# Fitting a nanobody to an acyl carrier protein

A surface that mixes acidic and nonpolar side chains poses a chemical problem: a binder must cover the greasy parts without leaving charged groups stripped of water and partners. Here that surface is a mostly helical site on an acyl carrier protein from Actinomycetota, and the binder is a nanobody. All structures and binding outcomes are computed predictions, untested by experiment.

Target sequence: MSDINLTDSTTVLATLTEVIEEIAGPRSVAITREAAFDADLGLDSLTMVEIIVVAEERFDIKIPDSAFAEMTTVGEAVDFITESVKAAKASA

Starting nanobody: QVQLQESGGGLVQAGGSLRLSCAVSGSISNIVYTGWYRQAPGKQREFVASILSSGSTNYRDSVKGRFTISRDNAKNTVYLQMNSLKPEDTAVYYCNALKYVPDAPGGWDDYWGQGTQVTVSS

Predicted starting complex, target first:
Amino acid sequence: MSDINLTDSTTVLATLTEVIEEIAGPRSVAITREAAFDADLGLDSLTMVEIIVVAEERFDIKIPDSAFAEMTTVGEAVDFITESVKAAKASA
Amino acid sequence: QVQLQESGGGLVQAGGSLRLSCAVSGSISNIVYTGWYRQAPGKQREFVASILSSGSTNYRDSVKGRFTISRDNAKNTVYLQMNSLKPEDTAVYYCNALKYVPDAPGGWDDYWGQGTQVTVSS
């Protein structure tokens, strides 16, 4: 069974993309690092809360509520999640 | 457990430069995020810049191109280089760090320094 490397940002992006589409459905634009959650992907604040909850489960981490409140793009979230997963593994 | 000490503030004329330092000490493993915030009198504290453990950076739009955040891992110090300063940059600047702590409520500890004053005269 292949291990998914959640400390790799490309894998984190792919996984977060799956979560976004699972919660909000397919987007009309590609989900890339540069894509803005609100302006490009059309995600409102309630939907973002749902995405955070599912992401915490999928990545097996806790995400501070403020982390996504100040982030504009998918890439900013991917970078924070990647470093959080690394920190969680180092603490285990 | 984590101590943050800001330094480098002062009085500078518009167009000038300052470099702020945030010295990080104590139990510093698993600090994922270090950031700079500022608060002017009568205003809410606002985000300025941040740097992740990966080296990835983020900036408030009004400071992009003028401010640079960086980290020296050997000295456990985060810097904010502030160029082309404007009177509207006048504020107390605070250093902030987020540490992943699996045993803490919510899984994170949030640390703040006491701040350093930056005053930009016109």

Numbering is sequential along each chain, without an antibody numbering scheme. Every round edits the template, meaning the best nanobody so far.

## CDR3 and the target's last helix

Round 1 changes Ser54 to Asn, Tyr100 to Arg and Gly107 to Asp, with an unfavorable predicted effect. In the template, Ser54 hydrogen-bonds through its backbone to the target's Glu83, Tyr100 rests on its Ala87 and Ala88, and Gly107 grazes its Lys62. The variant has no reliable placement, and the blame cannot be divided.

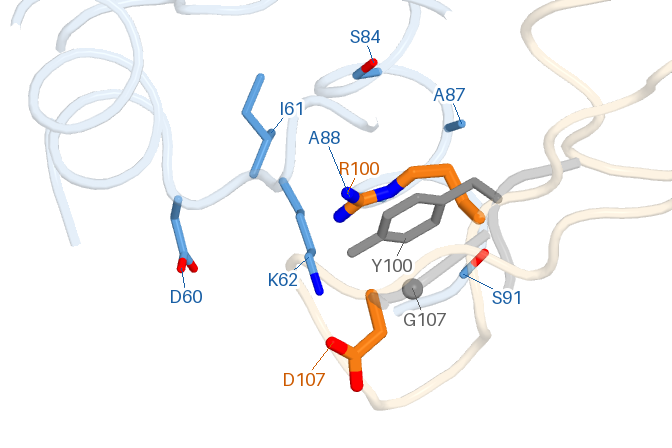
Tyr100 to Arg and Gly107 to Asp near target Lys62, Ala87 and Ala88, with old side chains gray, new ones orange and target residues blue. In every panel, a dashed line is a polar contact in that particular model; the text counts only contacts that most of the models share.

In round 2, Tyr100 to Met alone yields a binder predicted to grip less firmly. Its position on the target is uncertain. In this background, a flexible chain may cover the target's two alanines less well than a broad ring.

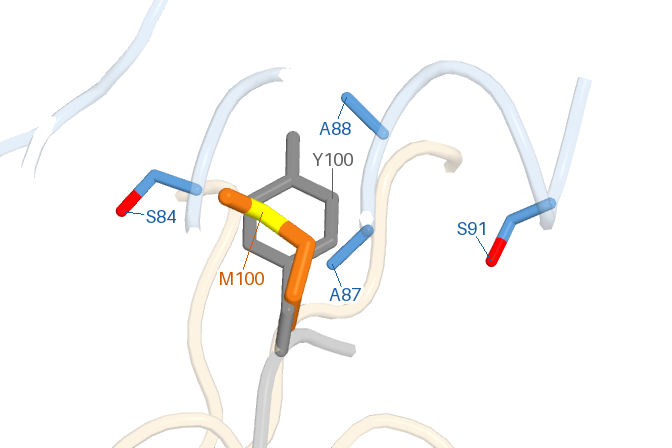
Tyr100 to Met beside target Ser84, Ala87 and Ala88.

## CDR2 and CDR1 across the helical face

With Asn58 to Lys in round 3, the modelled association seems to improve greatly. Asn58 only leans on the target's Glu76. Lysine forms a salt bridge with it, lies against target Glu70, and hydrogen-bonds to that residue's backbone and to Thr72. Its reach and positive charge plausibly suit this acidic patch, and the edit enters the template.

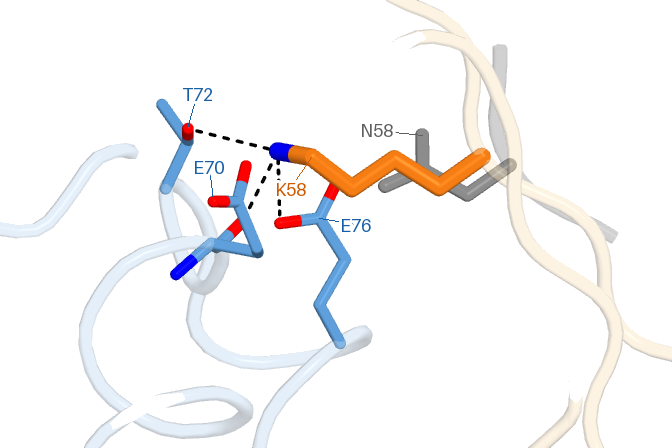
Asn58 to Lys among target Glu70, Thr72 and Glu76.

With Leu52 to His in round 4, the binder is expected to hold the target far less firmly. Leucine sits against the target's Asp79 and Phe80, whereas the variant finds no dependable pose. A rigid, polar imidazole may be a poor cover for the phenyl ring.

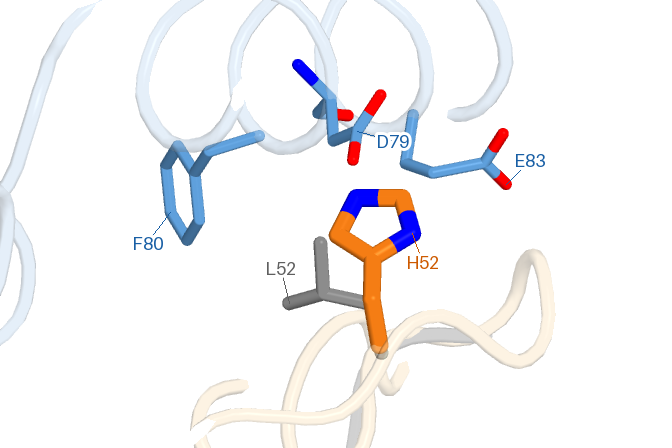
Leu52 to His, overlaid on the earlier pose, near target Asp79, Phe80 and Glu83.

Round 5 combines Val32 to Asn, Gly106 to Ala and Gly107 to Tyr, and predicted binding is much worse than the template's. Val32 touches the target's Phe80 and Glu83, while both glycines skim its Lys62. The variant cannot be placed with confidence; lost nonpolar contact or a stiffer CDR3 could be responsible.

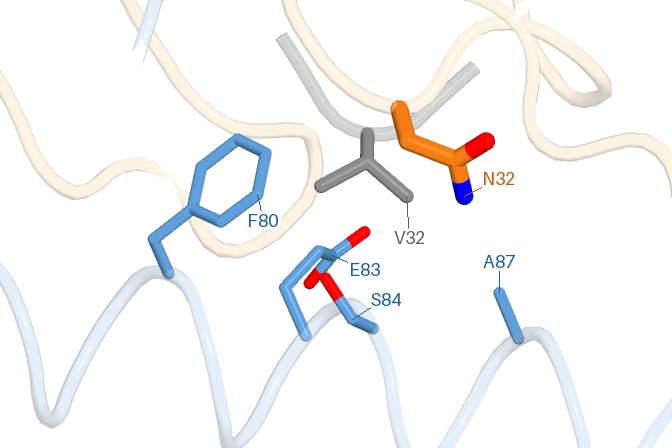
Val32 to Asn beside target Phe80 and Glu83.

Round 6 makes Asn30 to Gly, Lys58 to Asn and Gly106 to Arg, a strongly unfavorable set in the prediction. It removes Asn30's side chain from the target's Ala87 and Ser91, gives up the lysine's salt bridge, and adds positive charge near target Lys62. No trustworthy pose emerges to separate these effects.

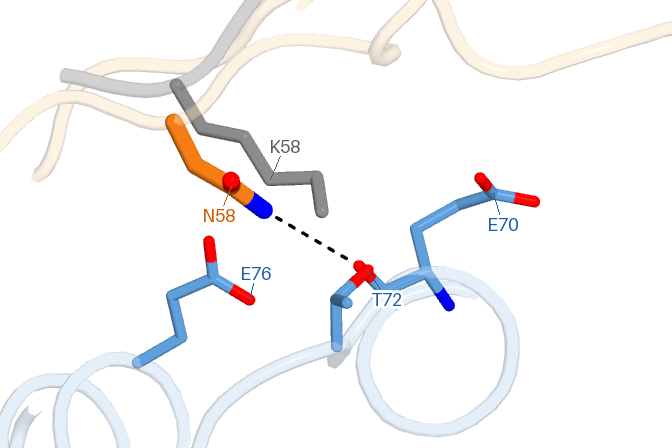
Lys58 to Asn near target Glu70, Thr72 and Glu76.

In round 7, Tyr33 to Phe yields a binder predicted to grip more firmly. Tyrosine rests against the target's Phe80, while phenylalanine only brushes it, so the contacts do not explain the gain. Perhaps the hydroxyl is costly to bury. Phe33 joins the template.

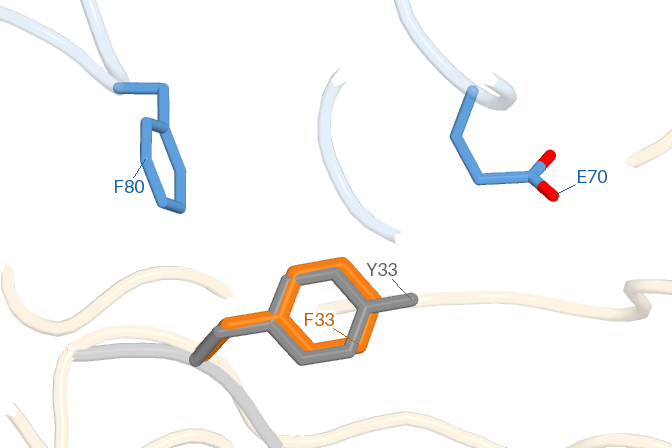
Tyr33 to Phe near target Glu70 and Phe80.

With Lys58 to Asn alone in round 8, the computed association seems to deteriorate sharply. The salt bridge to target Glu76 and the hydrogen bond to Thr72 disappear, and asparagine scarcely reaches Glu70 or Glu76. This reversal could by itself account for round 6.

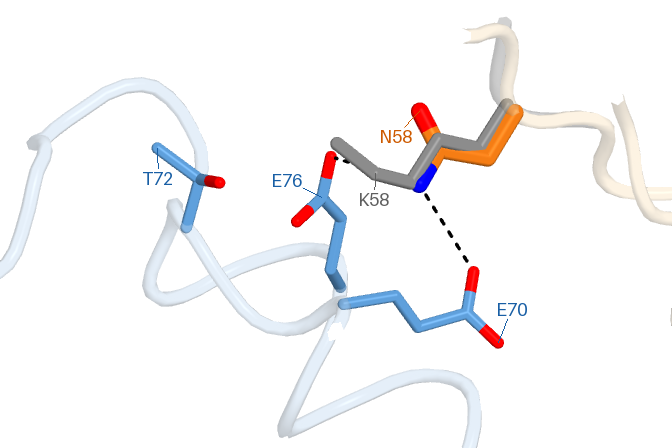
Lys58 to Asn facing target Glu70, Thr72 and Glu76.

With Val32 to Leu in round 9, the binder is predicted to hold on much less firmly. Valine's fit against the target's Phe80 and Glu83 gives way to an uncertain pose. Both side chains are nonpolar, so size or branching probably matters.

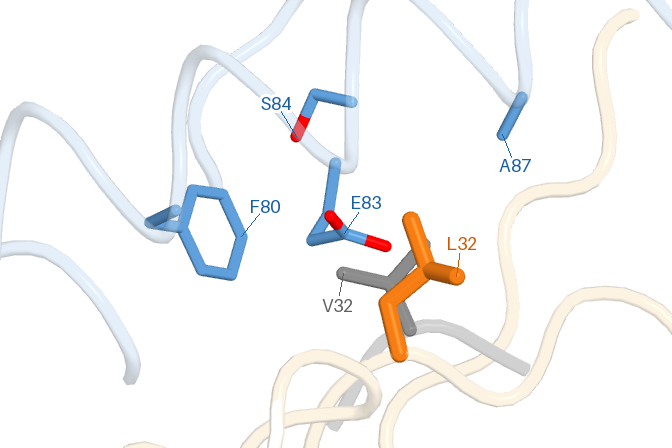
Val32 to Leu against target Phe80 and Glu83.

## The alanine patch and the acidic edge

Round 10 changes Tyr100 to Asp, and modelled binding is far worse than the template's. No credible pose remains. The target's Ala87 and Ala88 offer methyl groups, which can support a ring but presumably cannot repay a carboxylate for losing its water.

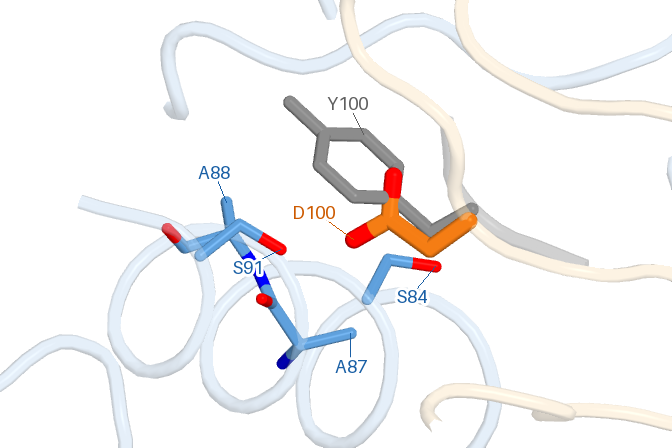
Tyr100 to Asp, overlaid on the earlier pose, near target Ala87 and Ala88.

Round 11, Ser56 to Tyr, is predicted to be highly unfavorable. Serine hydrogen-bonds to the target's Asp79; tyrosine keeps the contact but loses the bond. The ring likely crowds the carboxylate while carrying its own hydroxyl out of position.

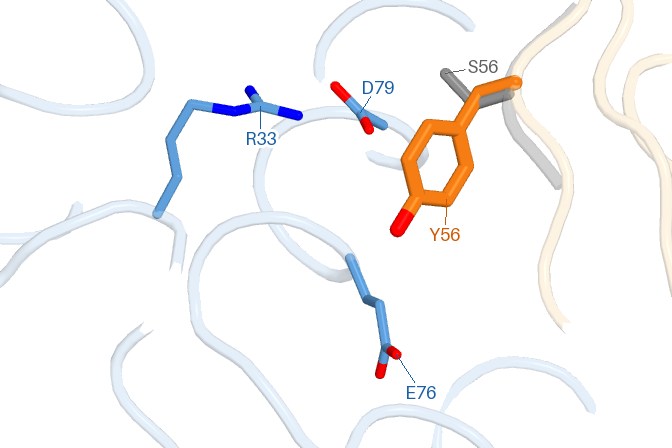
Ser56 to Tyr near target Glu76 and Asp79.

In round 12, Asn30 to Leu, Thr34 to Ile and Tyr100 to Met yield a binder expected to grip more firmly. Leu30 trades a hydrogen bond to target Ser91 for close contact with it and stays against Ala87. Met100 covers the target's Ser84 as well as both alanines, and position 34 makes no lasting contact before or after. Binder Pro105 gains a backbone hydrogen bond to target Lys62, while binder Pro102 leaves Ser91.

All three edits are carried forward, though none can claim the credit. Methionine alone fares worse in round 2, so its value may depend on its surroundings.

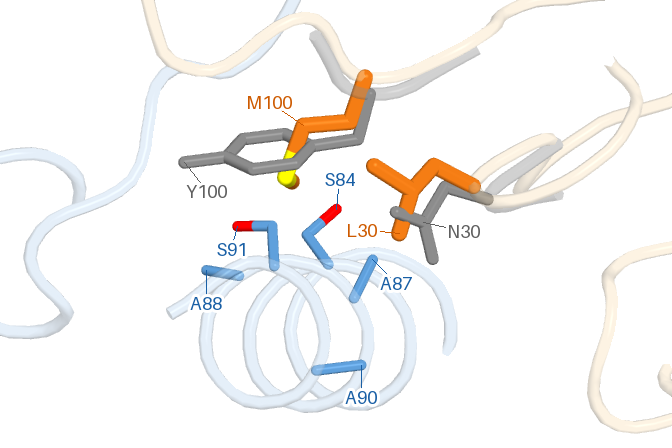
Asn30 to Leu and Tyr100 to Met along target Ser84, Ala87, Ala88 and Ser91.

With Lys58 to His in round 13, the predicted association deteriorates steeply. Histidine still touches target Glu76 and finds a hydrogen bond to Asp79, but loses the salt bridge and the hold on Glu70. The binder's Val32 also leaves Phe80, and its Pro105 bond disappears. A shorter, mostly neutral side chain apparently cannot replace lysine.

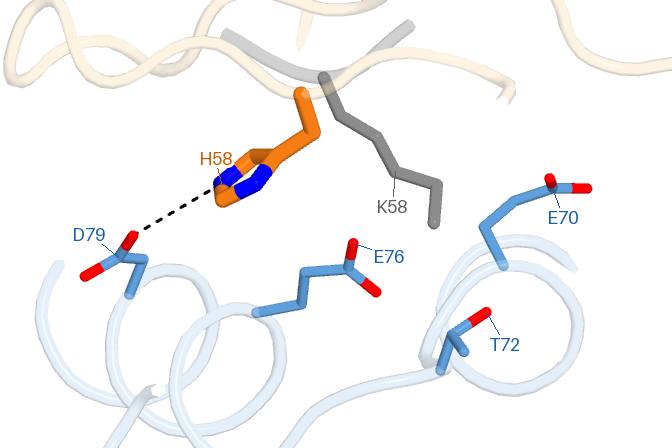
Lys58 to His among target Glu70, Glu76 and Asp79.

With Ser54 to Glu in round 14, the binder is expected to hold the target far less firmly, and its placement becomes doubtful. Ser54 nestles against the target's Glu83, bonding through its backbone. Glutamate there probably brings both crowding and charge repulsion.

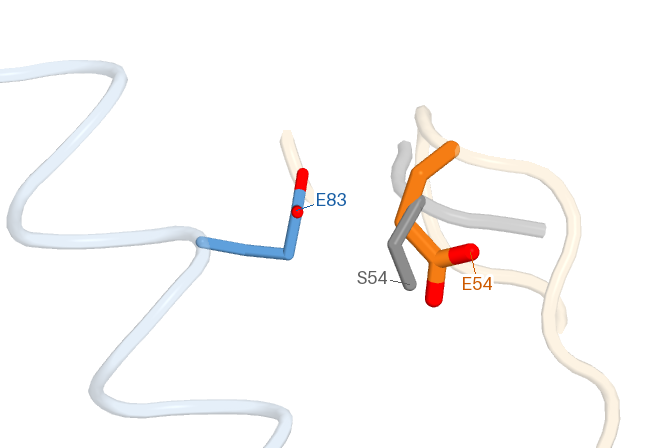
Ser54 to Glu next to target Glu83.

## Around the target's Phe80 and Lys62

Round 15 combines Val32 to Ile, Met100 to Tyr and Gly106 to Arg, and predicted binding is much worse than the template's. Ile32 keeps valine's contacts and adds target Ser84, which position 100 gives up. Arg106, like glycine, only grazes target Lys62, and binder Pro102 replaces Leu30 against Ser91. These modest shifts neither explain so large a loss nor single out an edit.

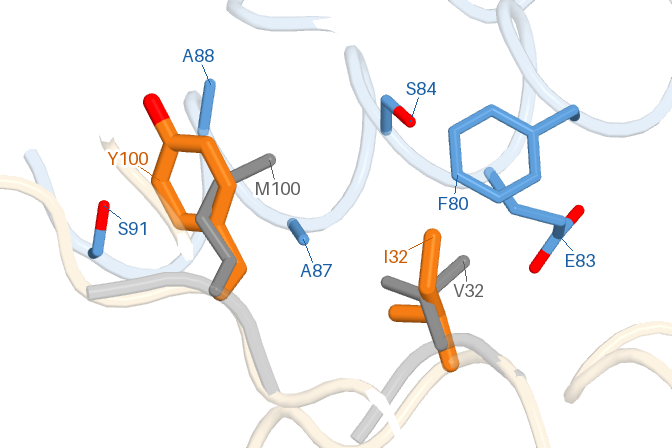
Val32 to Ile and Met100 to Tyr along target Phe80, Ser84, Ala87 and Ala88.

Round 16, Gly107 to Thr, is strongly unfavorable in the model. Glycine's light touch on the target's Lys62 is lost, along with binder Pro105's backbone bond to it. The loop may need a backbone shape that glycine adopts easily and branched threonine resists.

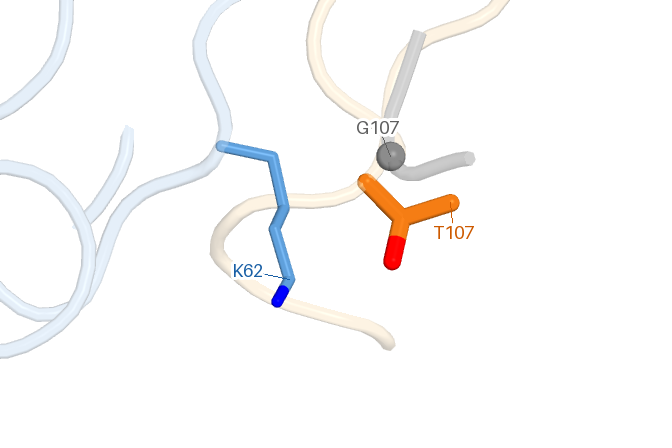
Gly107 to Thr near target Lys62.

In round 17, Leu98 to Ile yields a binder predicted to grip far less firmly, with no settled pose. Leucine makes only glancing contact with the target's Pro64, Ser66, Ala67 and Phe80, which hardly explains the drop. Branching nearer the backbone might disturb the base of CDR3.

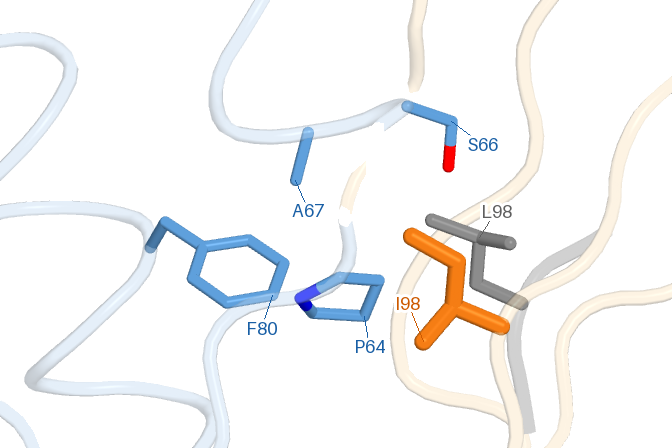
Leu98 to Ile near target Pro64, Ser66, Ala67 and Phe80.

With Phe33 to Trp, Leu52 to Asn and Gly106 to Phe in round 18, the modelled association seems to deteriorate severely. Two light contacts, with target Phe80 and Lys62, receive bulkier groups, while the leucine covering Phe80 turns polar. The pose is unreliable, and any of the three could be responsible.

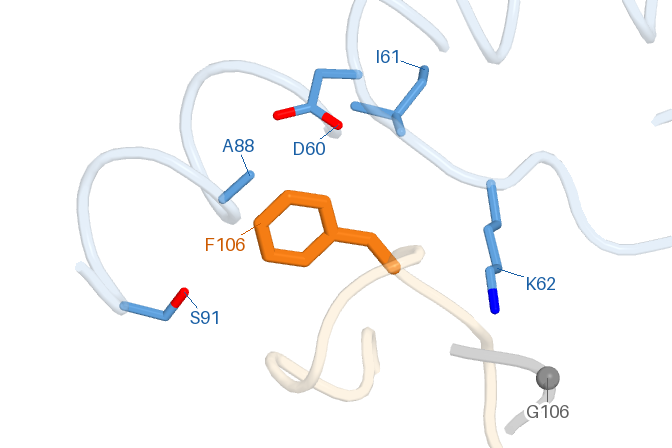
Gly106 to Phe, overlaid on the earlier pose, near target Asp60, Ile61 and Lys62.

## What this target wants

The best design is the round 12 template, carrying Leu30, Phe33, Ile34, Lys58 and Met100. Its interface is confidently modelled, and its predicted binding is far better than the starting nanobody's.

Final nanobody: QVQLQESGGGLVQAGGSLRLSCAVSGSISLIVFIGWYRQAPGKQREFVASILSSGSTKYRDSVKGRFTISRDNAKNTVYLQMNSLKPEDTAVYYCNALKMVPDAPGGWDDYWGQGTQVTVSS

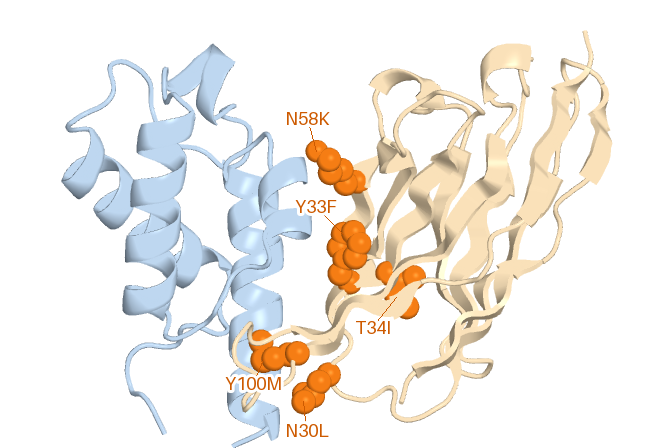
The final complex, with the target pale blue, the binder pale orange and side chains that differ from the start as orange spheres.

The predictions most clearly favor a long, positive side chain at binder position 58, reaching the target's Glu70 and Glu76. They favor small serines at 54 and 56 beside target Glu83 and Asp79. Around target Phe80, they prefer the binder's Val32, Leu52 and a lightly touching Phe33. Over target Ala87 and Ala88, Leu30 and Met100 are favored as a set with Ile34.

The binder's Ser53 bonds to target Glu83, its framework Phe47 meets Glu70, and its Trp108 spans Lys62, Pro64, Phe80 and Ser84, although no edit tests these three. The predictions argue against acids at binder positions 54 and 100, bulk at 56, histidine at 52 or 58, and threonine in place of Gly107. Even conservative swaps at Val32 and Leu98 are disfavored, suggesting that this site asks for the right shape as well as the right chemistry.